Client: What is the starting design, and how does it sit?

Consultant: It is a nanobody against a transposase IS200-like domain-containing protein from an Ignavibacteria bacterium, possibly just one domain of it.

Target: MTTRKLQPNTNTFYFITFTCYEWISLFEITNLYNYIYECFDHLELQRIYNCGYVIMPNHLHMLVYMAHTERTINKIIGESKRFMAYEIVNRLKKLSRFDLLNVLGESVTQHERRRSTMYLDHRKTLKK

Starting nanobody: QVQLQESGGGLEQPGGSLRLSCATSGVNFNDFILGWYRQAPGKQRELVATFLGGTFASYADFVEGRFTISRDNAKNTVYLQMNGLRPEDTAVYYCHARRLRYRSSDGLDYWGQGTQVTVSS

Modelled complex:
Amino acid sequence: MTTRKLQPNTNTFYFITFTCYEWISLFEITNLYNYIYECFDHLELQRIYNCGYVIMPNHLHMLVYMAHTERTINKIIGESKRFMAYEIVNRLKKLSRFDLLNVLGESVTQHERRRSTMYLDHRKTLKK
Amino acid sequence: QVQLQESGGGLEQPGGSLRLSCATSGVNFNDFILGWYRQAPGKQRELVATFLGGTFASYADFVEGRFTISRDNAKNTVYLQMNGLRPEDTAVYYCHARRLRYRSSDGLDYWGQGTQVTVSS
Repeated sequence: MTTRKLQPNTNTFYFITFTCYEWISLFEITNLYNYIYECFDHLELQRIYNCGYVIMPNHLHMLVYMAHTERTINKIIGESKRFMAYEIVNRLKKLSRFDLLNVLGESVTQHERRRSTMYLDHRKTLKK
Repeated sequence: QVQLQESGGGLEQPGGSLRLSCATSGVNFNDFILGWYRQAPGKQRELVATFLGGTFASYADFVEGRFTISRDNAKNTVYLQMNGLRPEDTAVYYCHARRLRYRSSDGLDYWGQGTQVTVSS
């Protein structure tokens, strides 16, 4: 039986990348840029401070500093990914991009993950 | 100007429920991040719940599914439904609004005066 609690790796820097499914330019197609800046503000409330970023049409790089908090970086970033994914879907619906909704829907259905989406992926690097 | 007014606090028994309300004025919900914080005596103020874009919310781990944040845009009101109350939930609860930096260079945090929640064992 594993009783391991994830200890937050805090007071350190992370390099985080979000990549759109199959390199589709979802950020550009949905004009998600204003929402990405909202995500930066939400991260600050979680004590994750943006030190620099690059937003491309199909991926996002950011260097962040995580101050001390009780939550893990994976949980907080996972929430950000999920909420960006939901906003992308909402905007695709308003744009009537059913072609893209079908492509993204197939990805999610195949994996049957209810807590995460497969059309945004992220990678982080823990720095000590 | 931005004004936040909490109500709905009070004395409750363990396992009980309370619904906190935050009446807002000068707050466009598209331009602000809204949430709830709490501060127990001798402790630092801590995040309880906050909206994360659209209809979704983030909760502190100690909430453990017992609290739900919601809002009524027509009434300019934010709610915190608190179920399964425990003595450690005793604190002053604050409504909080943060102006999105993207929308204004005057990004500031705004706080209500707080409402006391007391859960006696």

Numbering is sequential along each chain, not by antibody convention. All structures and effects on binding here are computed judgments of a predicted interface, not measurements.

The nanobody lies against a largely helical surface. Its Ile33 in CDR1 and Leu52 and Phe56 in CDR2 pack around the target's His42, Leu45 and Phe83. From CDR3, Arg98 and Arg101 meet the target's acidic Asp41 and Glu44, while framework Asp61 pairs with target Lys75.

Client: What does R98L do? The binder's Arg98 forms a salt bridge with target Glu44 and rests on Leu45.

Consultant: It is computed to be strongly unfavorable, with no reliable pose. Leucine could still pack but cannot pair with Glu44, so the charge probably matters.

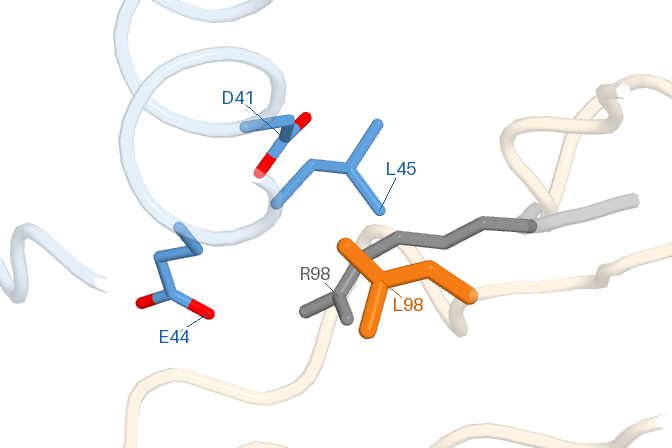
R98L near target Asp41, Glu44 and Leu45, with the old side chain gray, the new one orange and target residues blue. Only one of the repeated predictions is pictured each time, with dashes for its possible hydrogen bonds; the text counts only contacts that most of the models share.

Client: And F56L/R98Y? Besides Arg98, that replaces the binder's Phe56, which lies against target Phe83 and Tyr86.

Consultant: This design is predicted to be very unfavorable and has no dependable placement. It gives up both an aromatic ring at 56 and the charge at 98, and either could be responsible.

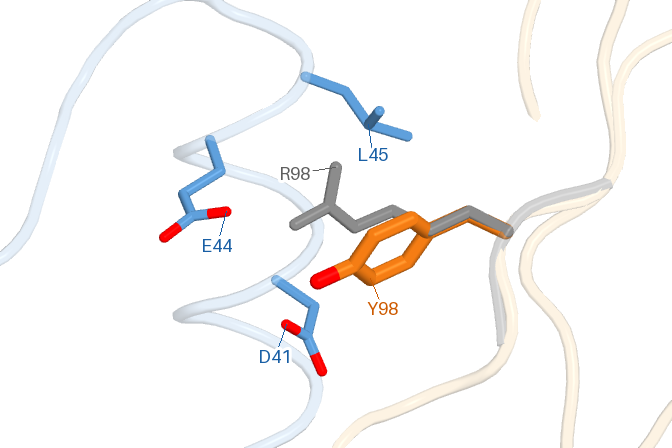
R98Y overlaid on the earlier pose, beside target Asp41, Glu44 and Leu45.

Client: G53N/R98G changes Arg98 along with the binder's Gly53, which only grazes target His42.

Consultant: The computed effect is heavily unfavorable, and the pose is uncertain. Removing the side chain at 98 may be enough to explain it, so Asn53 cannot be judged.

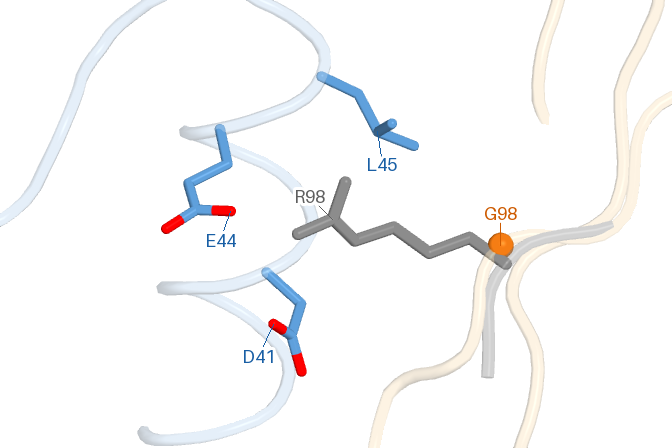
R98G superimposed on the earlier pose, with target Asp41, Glu44 and Leu45.

Client: What about R98M, putting a long, flexible chain by target Glu44 and Leu45?

Consultant: It is computed to be highly unfavorable, without a settled pose. Methionine resembles arginine's hydrocarbon stem, which suggests that reach and packing are insufficient without the charged tip.

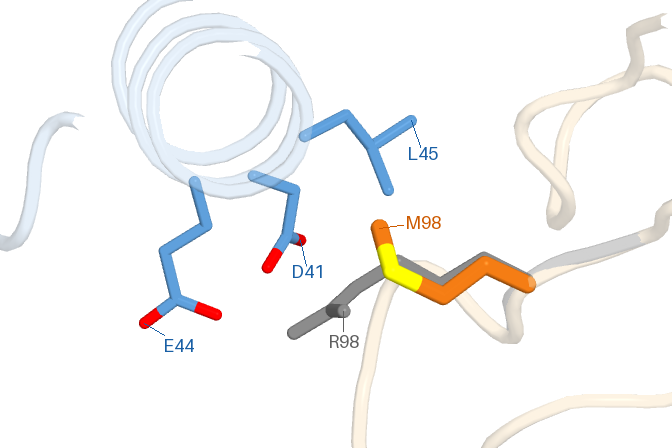
R98M placed on the earlier pose, near target Asp41, Glu44 and Leu45.

Client: And R98E, reversing the charge that faces target Glu44?

Consultant: The prediction is sharply unfavorable, with no trustworthy placement. Repulsion is plausible, although the neutral replacements suggest that losing the positive charge already suffices.

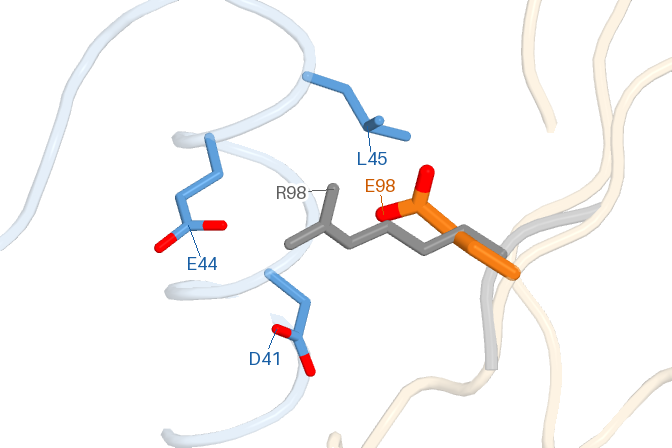
R98E overlaid on the earlier pose, alongside target Asp41, Glu44 and Leu45.

Client: L52T/R98Y also replaces the binder's Leu52, which packs against target His42 and Phe83.

Consultant: The pair is computed to be very unfavorable, and no clear pose emerges. Threonine offers less nonpolar surface, but its effect cannot be separated from losing Arg98.

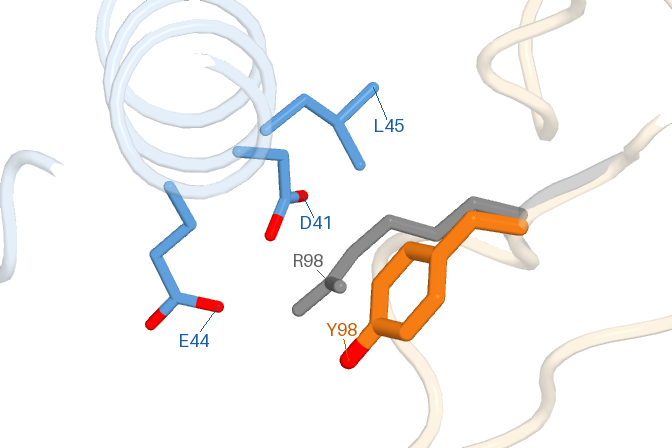
R98Y shown on the earlier pose, with target Asp41, Glu44 and Leu45.

Client: How about G54P/S58Y? The binder's Gly54 has no lasting contact, while Ser58 hydrogen-bonds to target Gln46, Arg71 and Glu79.

Consultant: Strongly unfavorable by the computation, with the placement unresolved. Tyrosine may crowd serine's polar niche, or proline may distort the loop.

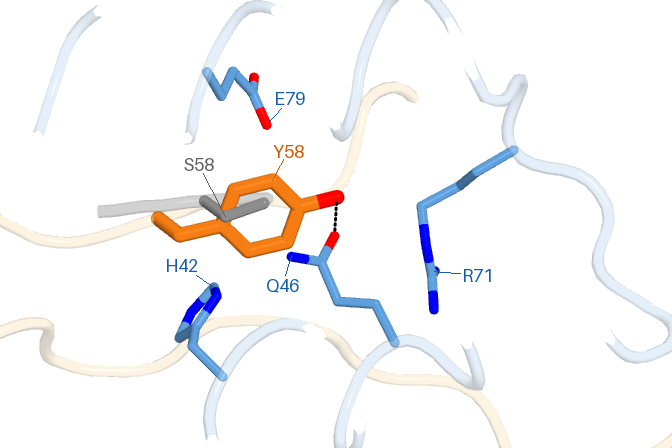
S58Y among target His42, Gln46, Arg71 and Glu79.

Client: What of Y59N, where the binder's Tyr59 just brushes target Arg71?

Consultant: It is computed to be neutral, so the parent sequence remains the starting one. Asn59 skims target Arg71 and Glu79, and binder Thr50 and Leu52 add some packing without evident benefit. The ring at 59 seems dispensable.

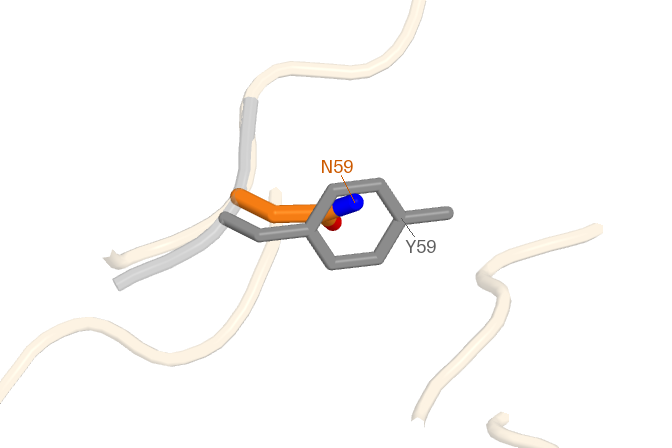
Y59N, with no target residue near enough to draw.

Client: L52P/S58T alters both Leu52's packing on target His42 and Phe83 and Ser58's hydrogen bonds.

Consultant: That is predicted to be unfavorable. The pose shifts, and both new residues pack only against target His42. The binder's Arg101 loses its salt bridges to Asp41 and Glu44, and Tyr102 leaves target Asn34. A change in CDR2 apparently unsettles CDR3, though either substitution could be the cause.

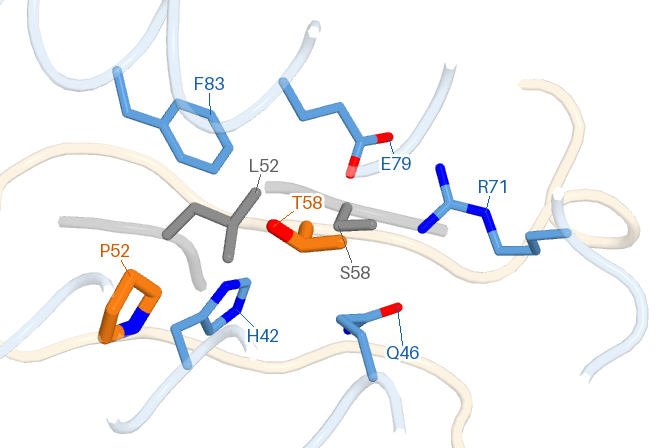
L52P/S58T with target His42, Gln46, Arg71, Glu79 and Phe83.

Client: And T55R? The binder's Thr55 makes no consistent target contact.

Consultant: This substitution is computed to be favorable, and the design becomes the parent sequence. Arg55 forms a salt bridge with target Glu87, probably because its length brings a positive charge within reach. Binder Thr50 also gains a hydrogen bond to His42, and Leu52 adds packing on target Glu38 and Cys39.

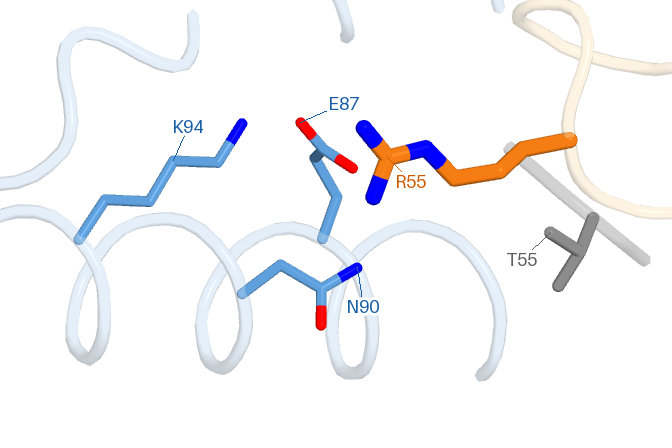
T55R near target Glu87, Asn90 and Lys94.

Client: What does L52F/G54E do on that parent? Binder Leu52 now touches target Glu38, Cys39, His42 and Phe83, while Gly54 has no regular partner.

Consultant: The computed effect is favorable, and both substitutions are carried forward. Phe52 keeps those contacts and adds target Tyr35, while Glu54 finds no stable partner. Binder Arg55 trades Glu87 for packing and a hydrogen bond with target Tyr86. Arg103 gains a salt bridge to target Glu38, and Ser58 lets go of Gln46. The ring may fill its site better, but this design cannot divide the credit.

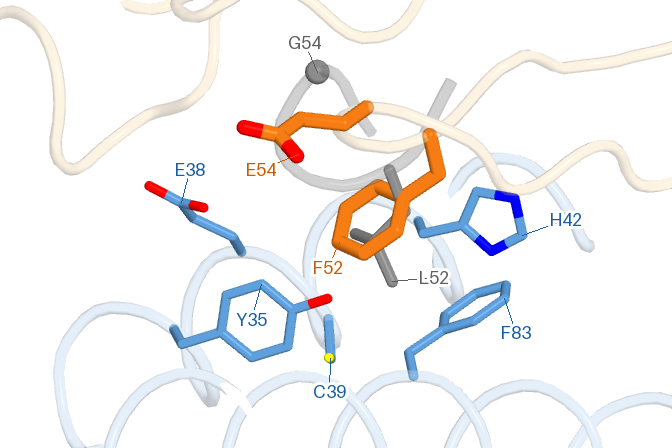
L52F/G54E with target Tyr35, Glu38, Cys39, His42 and Phe83.

Client: I33V/S58G shortens two binder residues. Ile33 packs on target Asp41, His42 and Leu45, and Ser58 bonds to Arg71 and Glu79.

Consultant: Together they are computed to be severely unfavorable, leaving no credible pose. Thinner packing, the missing hydroxyl or both could explain it.

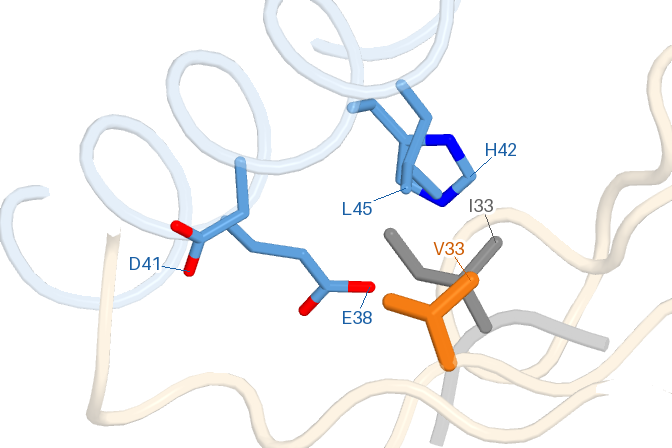
I33V beside target Glu38, Asp41, His42 and Leu45.

Client: And R103K, at the binder's salt bridge to target Glu38?

Consultant: The prediction is essentially unchanged, and the parent sequence keeps arginine. Lys103 hardly reaches Glu38, suggesting that this bridge contributes little.

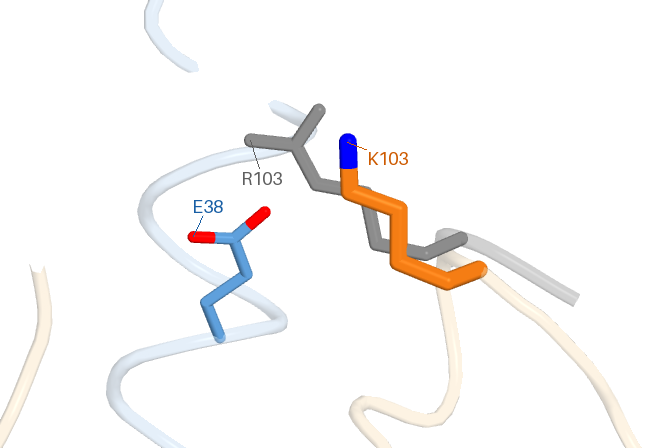
R103K near target Glu38.

Client: T50L replaces the binder threonine that hydrogen-bonds to target His42.

Consultant: It is computed to make little difference and is not retained. Leu50 packs against target His42, Leu45 and Gln46, while binder Ser58 swaps its bond to Arg71 for one to His42. Packing may offset the lost polar contact.

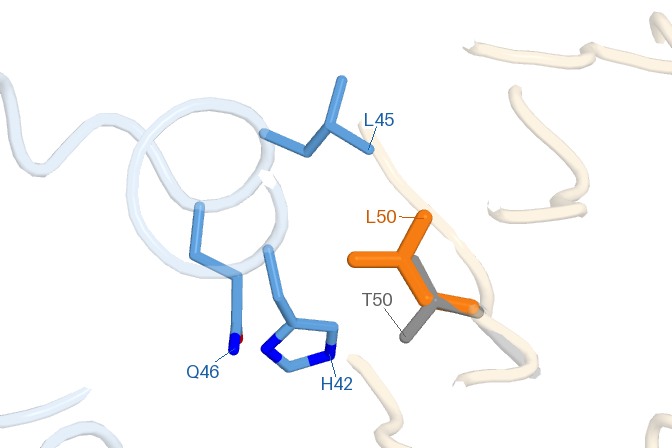
T50L against target His42, Leu45 and Gln46.

Client: What about F56Y/R98I? Binder Phe56 still sits on target Phe83 and Tyr86, and Arg98 on Glu44 and Leu45.

Consultant: The design is predicted to be deeply unfavorable, with no convincing pose. Losing the charge at 98 is the likely cause, so Tyr56 remains an open question.

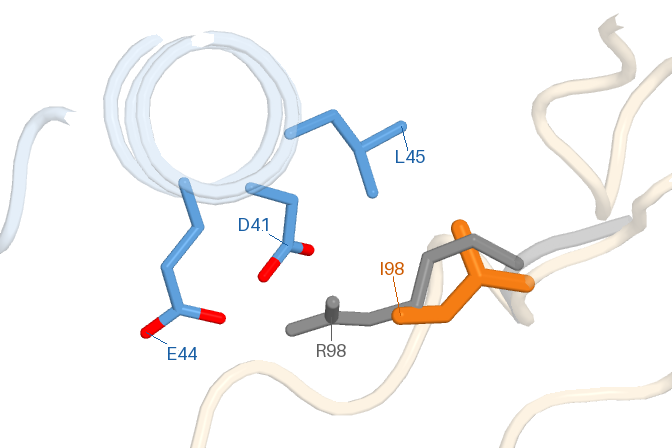
R98I laid onto the earlier pose, with target Asp41, Glu44 and Leu45.

Client: F52L restores leucine where the binder's ring touches target Tyr35, Glu38, Cys39, His42 and Phe83.

Consultant: The reversal is computed to be unfavorable. Because Glu54 stays, this isolates a predicted benefit of Phe52. Leucine touches the same residues, and binder Arg103 loses a bridge that seemed unimportant, so the contacts explain little. The larger ring may simply fit more snugly.

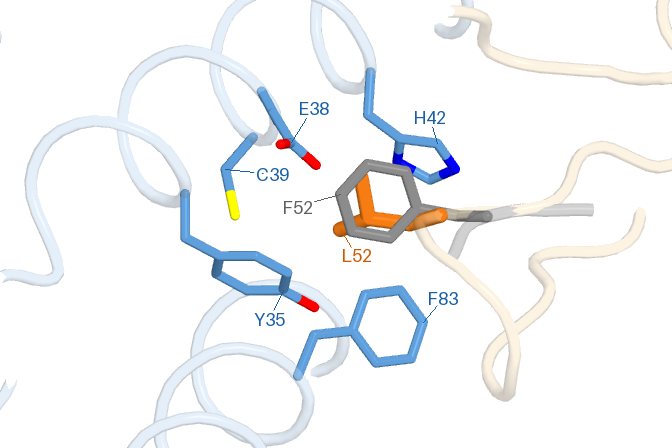
F52L amid target Tyr35, Glu38, Cys39, His42 and Phe83.

Client: And R55L/S58R? Binder Arg55 packs on and bonds to target Tyr86, while Ser58 bonds to Arg71 and Glu79.

Consultant: Its computed effect is strongly unfavorable. Leu55 rests on target Asn90 instead. Arg58 packs on Gln46 and Glu79 but brings positive charge close to target Arg71. Binder Gly53 gains a backbone hydrogen bond to Glu38, while Thr50 loses its bond to His42, and Phe52 and Arg101 lose some packing. Repulsion and the loss of Tyr86 could both contribute.

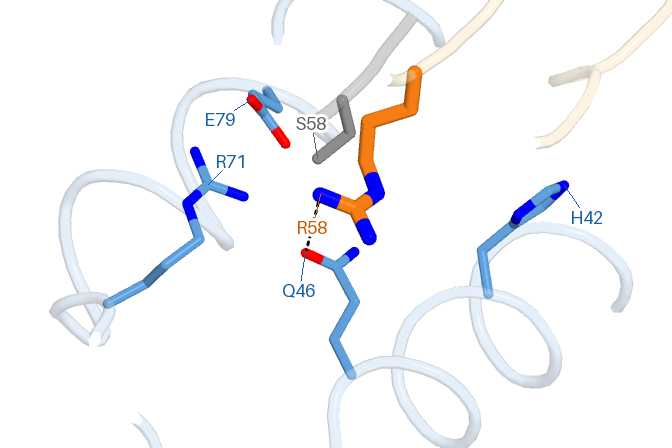
S58R with target His42, Gln46, Arg71 and Glu79.

Client: Which design comes out best overall?

Consultant: The one carrying L52F/G54E/T55R. Its predicted binding is far more favorable than the start's, and its interface is modelled with confidence.

Final nanobody: QVQLQESGGGLEQPGGSLRLSCATSGVNFNDFILGWYRQAPGKQRELVATFFGERFASYADFVEGRFTISRDNAKNTVYLQMNGLRPEDTAVYYCHARRLRYRSSDGLDYWGQGTQVTVSS

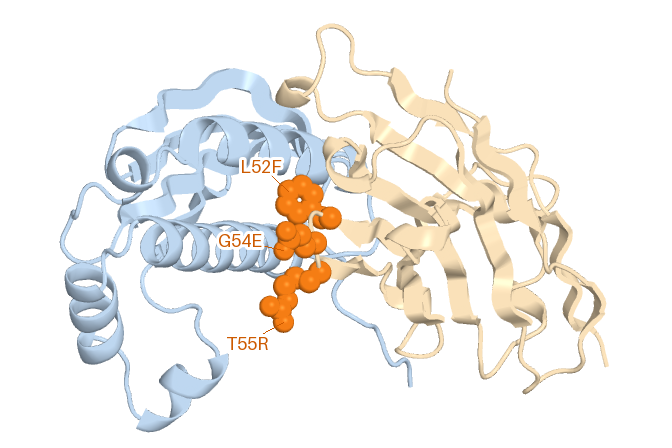
The final complex, with the target pale blue, the binder pale orange and the side chains that differ from the start as orange spheres.

Client: So what does this target want from a binder?

Consultant: The predictions favor positive charge facing the target's acidic helix, above all Arg98 at Glu44, with Arg101 alongside pairing with Asp41 and Glu44. They favor phenylalanine at binder position 52, among target Tyr35, Cys39, His42 and Phe83, and arginine at 55, reaching toward Tyr86 or Glu87.

Binder Ile33 and Phe56 supply nonpolar packing, and the small, polar Ser58 sits between target Arg71 and Glu79. Keeping them is prudent, though none is changed alone. Binder positions 50, 59 and 103 tolerate the substitutions tried. The predictions argue against neutral or acidic residues at 98 and, less certainly, against proline in CDR2 and bulk or positive charge at 58.